The binder covered a stretch of exposed β-strands on a cupin domain-containing protein from Eubacteriales, a largely hydrophobic surface edged by loops and charged side chains. The binder itself was a 76-residue minibinder with two helices joined by a loop.

Target sequence: MKADLVDNYLLSNIFQKLPDASEFECEEDLLTKGPLRISRILSRGQTSQVYEQEEDEWVMLLVGEAEIAFPDEHGHSIALRSGDFIFLQAGRRHQVTRTSDPCLWLCVFFAADSE

Starting binder: SKKPYEDMSPEEKKQSEKDEKKLQKMALQHLQLLANFLKKNEDKEDSEEFKKNFKKFYKEFKELNKKAQEFMDEIQ

All structures and binding changes here were computed predictions, not experimental observations. Substitutions always refer to the binder, and the starting design served as the initial running best.

## Variant 1: E45F/F50L/F54K

Loop residue E45 hydrogen-bonded to the backbone of target G34, while F50 and F54 in helix 2 covered target P35, with F54 also reaching target F110. Predicted affinity fell sharply, and no reliable pose emerged. Putting a charge against that nonpolar patch may have been costly.

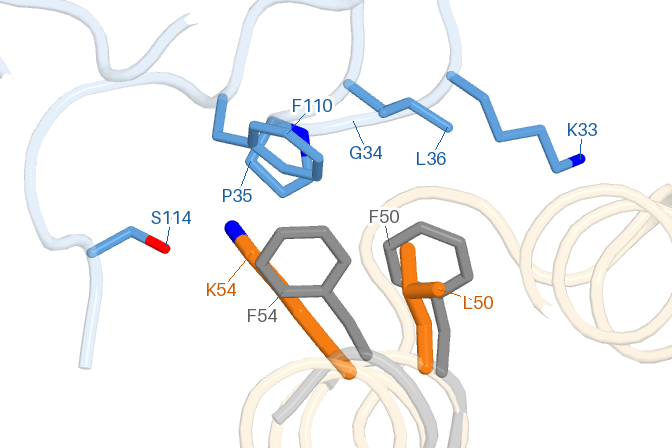
F50L and F54K laid onto the earlier pose near target P35 and F110, with old side chains gray, new ones orange and target residues blue. The close-ups each come from a single predicted structure, whose polar contacts are dashed; a bond that most other predictions lack is treated as absent in the text.

## Variant 2: A27D/E42W/M72I

A27 in helix 1 lay against target M60 and F85, loop residue E42 made a backbone hydrogen bond to target K33, and M72 in helix 2 touched target F85. The variant underperformed in silico. W42 added contacts with target D7, L10 and L31, but I72 lost its hold and D27 put a carboxylate on a greasy surface, which probably outweighed the gain.

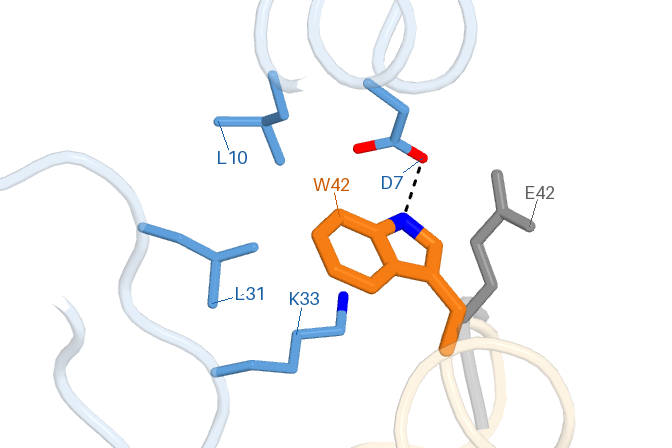
E42W with target D7, L10, L31 and K33.

## Variant 3: L38M/Y58S/F61W

L38 in helix 1 touched target L31, K33 and L36. In helix 2, Y58 hydrogen-bonded to target D56, F61 met target W58, and both rested on target F110. Predicted affinity dropped steeply, leaving the binding mode uncertain. Shrinking one aromatic while enlarging its neighbor may have spoiled the fit.

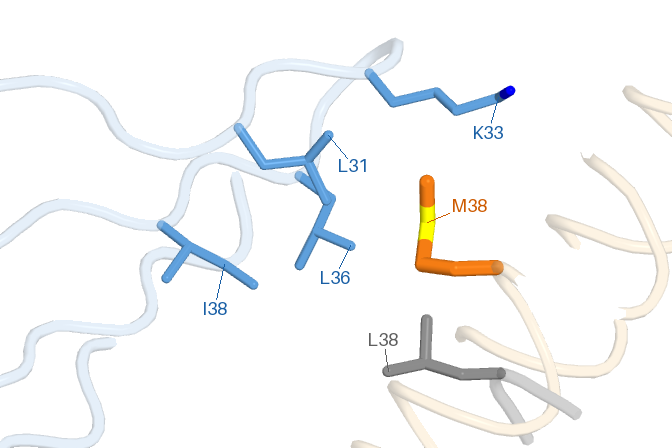
L38M with target L31, K33, L36 and I38.

## Variant 4: A27I/E45S/F57V

A27 faced target M60 and F85, E45 lay along target K33, and F57 in helix 2 leaned on target F110. This combination underperformed badly in silico. Without a dependable pose, crowding by the branched I27 was only a possible explanation.

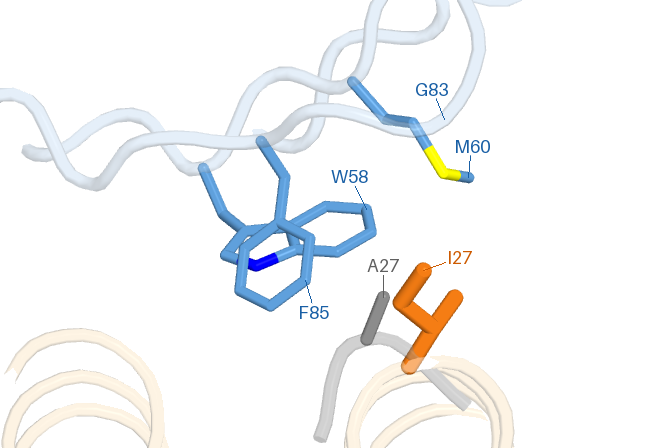
A27I with target W58, M60, G83 and F85.

## Variant 5: A27I/N41L/E42F

The same substitution over target M60 and F85 came with changes to N41 and E42, whose backbone hydrogen bonds engaged target K33. Predicted affinity fell a long way, again with no trustworthy pose. Suspicion of I27 grew, although it was never tested alone.

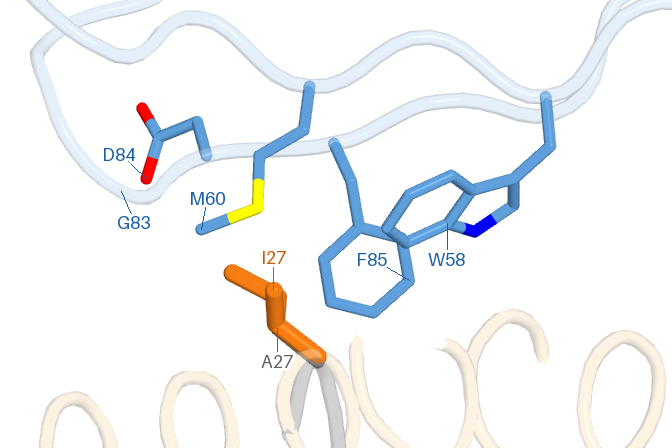
A27I laid onto the earlier pose beside target W58, M60 and F85.

## Variant 6: A27T/Y58K/N65S

A27 sat on target M60 and F85, Y58 spanned target D56 and F110, and N65 in helix 2 touched target F87. The result was a large fall in predicted affinity. T27 hydrogen-bonded to the backbone of target G83, and K58 formed salt bridges with target D56 and D113. However, binder L34 and L38 both left target L36, suggesting that the polar gains did not pay for poorer packing.

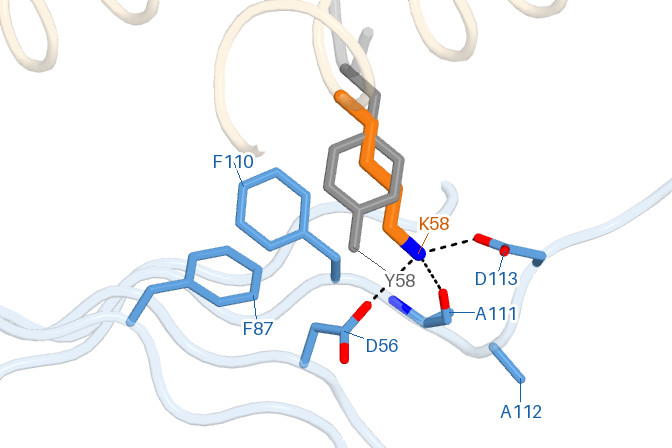
Y58K with target D56, F110 and D113.

## Variant 7: S16F/A27G/H30S

All these positions lay in helix 1: S16 had no lasting contact, A27 touched target M60 and F85, and H30 rested on target W58 and F85. Predicted affinity rose, and the variant became the running best with all three substitutions.

F16 made no lasting contact either, G27 only grazed the target, and S30 still met target W58. Elsewhere, binder L31 reached target M60, F61 reached target F87, and N65 hydrogen-bonded to target W58. Smaller side chains perhaps let the helices settle better around that tryptophan.

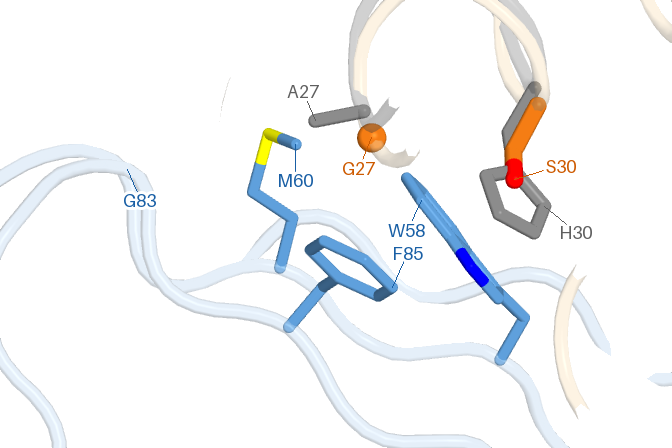
A27G and H30S with target W58, M60 and F85.

## Variant 8: F16L/F61L/A68F

F16 was free of the target, F61 contacted target W58, F87 and F110, and A68 in helix 2 sat on target F85. In silico, the variant underperformed by a wide margin. F68 added target D84, but L61 missed target F87, and the N65 bond to target W58 disappeared. Leucine probably filled the aromatic cluster less well, and F68 may have disturbed the seating.

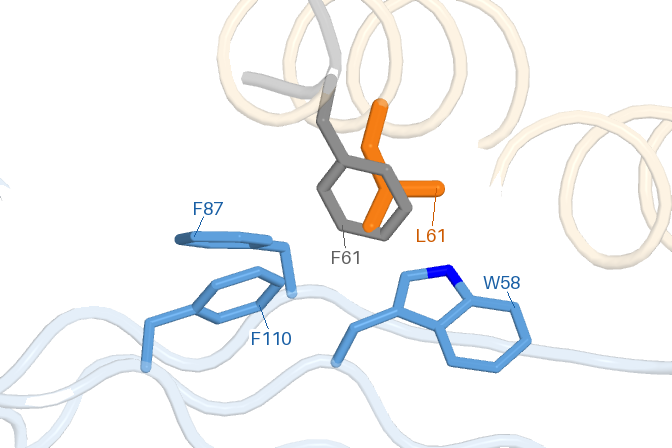
F61L with target W58, F87 and F110.

## Variant 9: Y58K/N65S/E74K

Y58 engaged target D56 and F110, N65 engaged target W58 and F87, and E74 in helix 2 had no regular partner. Predicted affinity fell heavily. S65 kept its contacts and K58 paired with target D56, yet binder L34 and L38 came off target L36, as in variant 6. Lysine seemed a poor stand-in for the tyrosine ring, though N65S accompanied it both times.

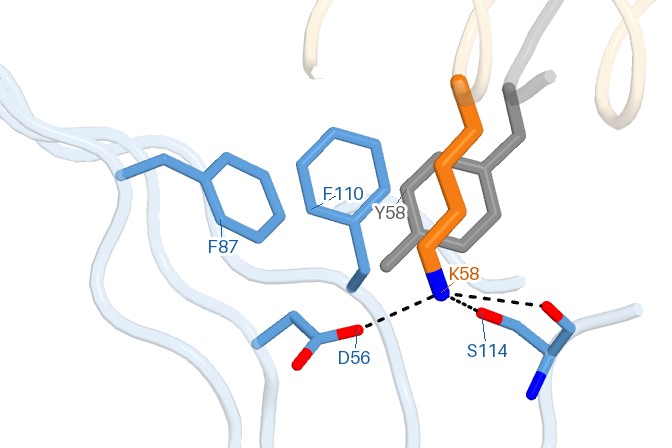
Y58K with target D56, F87 and F110.

## Variant 10: L38W/F54Y/Y58Q

L38 touched target L31 and L36, F54 covered target P35 and F110, and Y58 bonded to target D56. The variant underperformed the running best in silico. W38 spread onto target T32, K33 and I38, and Y54 retained the old contacts. Q58, however, lost target D56 and only brushed target F110, a likely source of the loss.

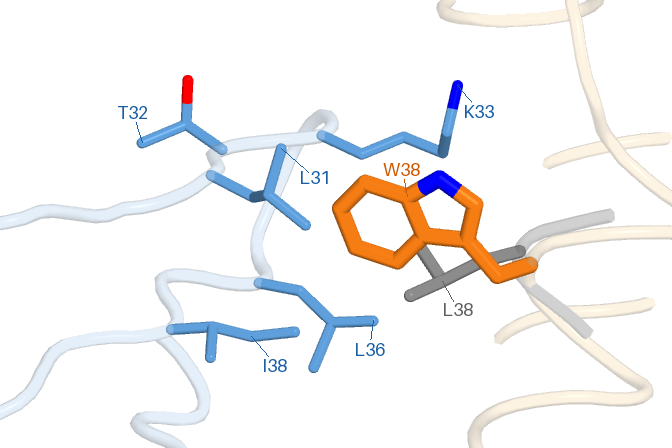
L38W with target L31, T32, K33, L36 and I38.

## Variant 11: E42Q/F54Y/K62W

E42 made its backbone bond to target K33, F54 lay on target P35 and F110, and K62 in helix 2 touched target F87. Predicted affinity was essentially unchanged, so the running best stayed. All those contacts survived, and W62 added target Q89. The substitutions were probably tolerated because they preserved the existing interactions.

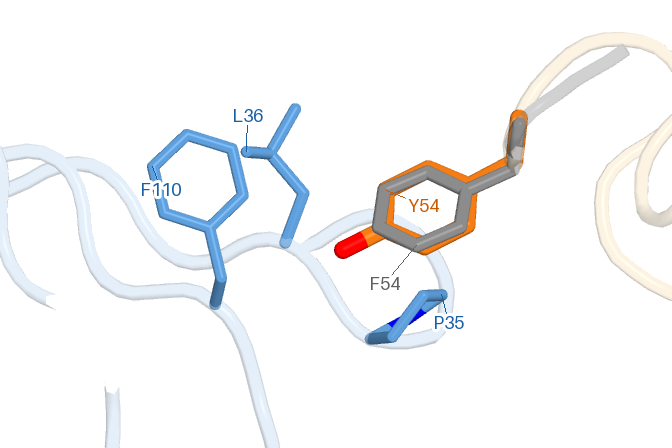
F54Y with target P35, L36 and F110.

## Variant 12: G27A/L31M/E45S

G27 skimmed target W58, M60 and F85, binder L31 rested on target W58 and M60, and E45 grazed target K33. A steep decline in predicted affinity followed. A27 touched target F85 and S45 changed little, while M31 lost target M60 and L38 lost target L36. This may have undone the seating gained in variant 7.

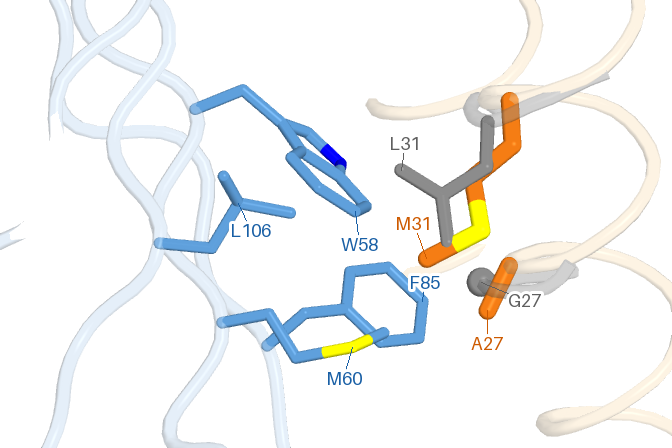
G27A and L31M with target W58, M60, F85 and L106.

## Variant 13: Y58E/F61M/N65Q

Y58, F61 and N65 lined helix 2, together covering target D56, W58, F87 and F110. The variant strongly underperformed in silico and had no well-defined pose. Removing both rings while placing an acid near target D56 was a plausible cause.

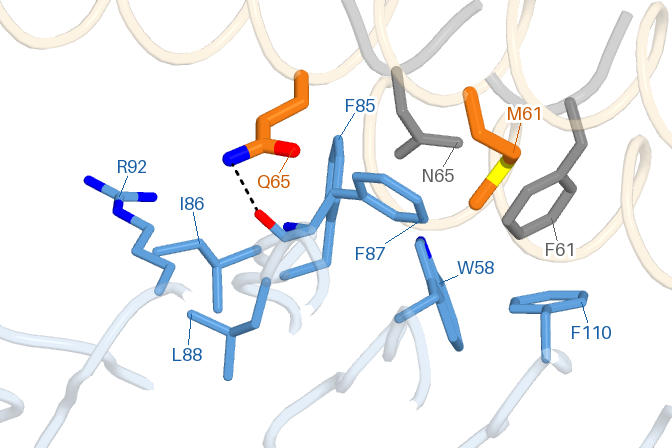
F61M and N65Q with target W58, F87 and F110.

## Variant 14: F57M/N65G/M72R

F57 leaned on target F110, N65 bonded to target W58 and touched target F87, and M72 just reached target F85. This variant outperformed the running best in silico and replaced it, carrying all three substitutions forward.

M57 and G65 made only light contact, but R72 lay against target I78 and hydrogen-bonded to the backbone of target F85. Arginine suits such a site, with a long nonpolar stem and a hydrogen-donating tip. Binder Q24 also gained a bond to the backbone of target S82. These additions may have driven the rise, though no substitution was isolated.

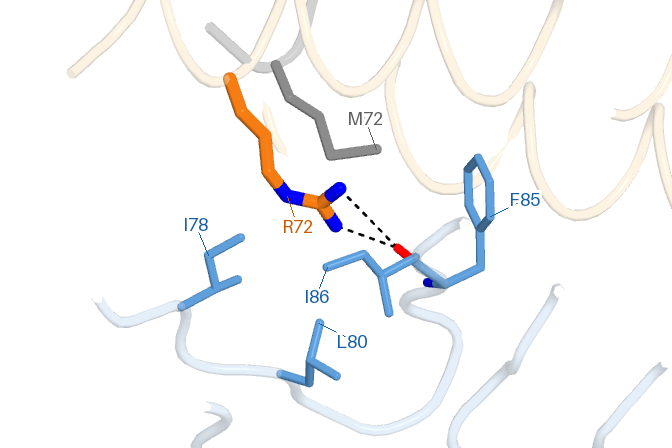
M72R with target I78, L80, F85 and I86.

## Variant 15: Q24T/E45T/F61M

Q24 in helix 1 hydrogen-bonded to target S82 and D84, E45 touched target K33, and F61 met target W58 and F110. Predicted affinity fell. M61 kept those partners and T45 added target G34, but T24 lost contact, and R72 left target I78. Threonine was probably too short to replace the glutamine's bonds.

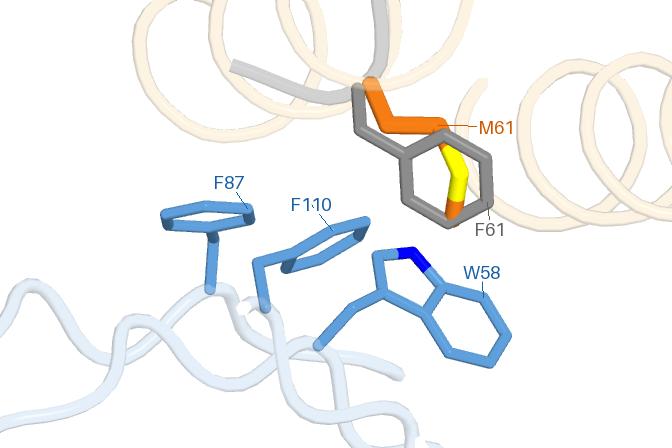
F61M with target W58, F87 and F110.

## Variant 16: L23M/G27Y/Q69E

L23 and G27 in helix 1 brushed target F85, and Q69 in helix 2 hydrogen-bonded to target R92. In silico, the variant underperformed. M23 and Y27 made fuller contact with target F85, and E69 formed a salt bridge with target R92. Yet Q24 lost target S82 and G83, perhaps displaced by the tyrosine, and R72 approached the like-charged target R81.

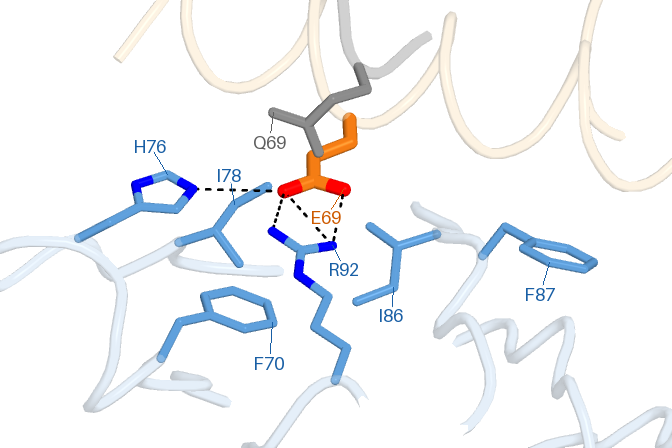
Q69E with target H76, I78, I86 and R92.

## Variant 17: E20W/G27L/F61I

E20 in helix 1 formed a salt bridge with target R81, G27 skimmed target W58, M60 and F85, and F61 touched target W58 and F110. Predicted affinity fell sharply. The pose shifted, with W20 and L27 against target F85, I61 off target W58, and Q24 no longer bonded to target S82 or D84. Losing the salt bridge and adding bulk probably unseated helix 1.

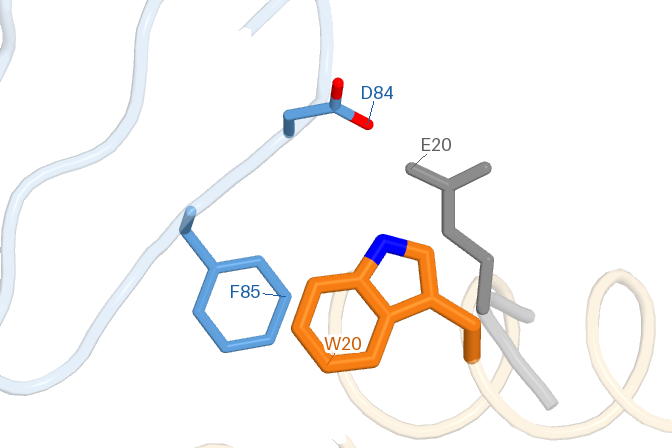
E20W with target D84 and F85, the old binder laid onto the new pose.

## What the predictions favored

Variant 14 was the best overall, carrying S16F/A27G/H30S/F57M/N65G/M72R. Its interface was modelled with confidence, and its predicted affinity was far above that of the start.

Final binder: SKKPYEDMSPEEKKQFEKDEKKLQKMGLQSLQLLANFLKKNEDKEDSEEFKKNFKKMYKEFKELGKKAQEFRDEIQ

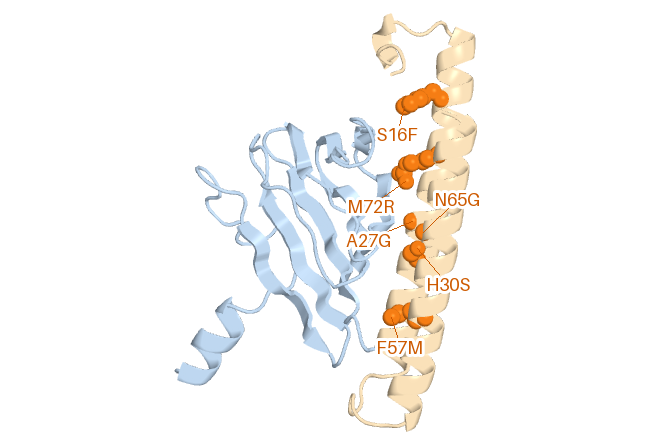
The final complex, with the target pale blue, the binder pale orange and side chains that differ from the start as orange spheres.

Because substitutions always came in groups, these preferences were inferences. The predictions favored an aromatic core on helix 2: F50 and phenylalanine or tyrosine at 54 over target P35, Y58 between target D56 and F110, and F61 against target W58. Every variant that replaced Y58 or F61 underperformed in silico. On helix 1, binder L31, L34 and L38 supplied aliphatic packing against target W58, M60, L36, I38 and L31.

Near target W58 and F85, the predictions favored small residues, namely G27, S30 and G65. Around the rim they favored long polar side chains: E20 for target R81, Q24 for target S82 and D84, and R72 for the backbone of target F85. The things to avoid were added bulk or charge at 27, loss of the central rings, and new salt bridges bought at the expense of existing packing.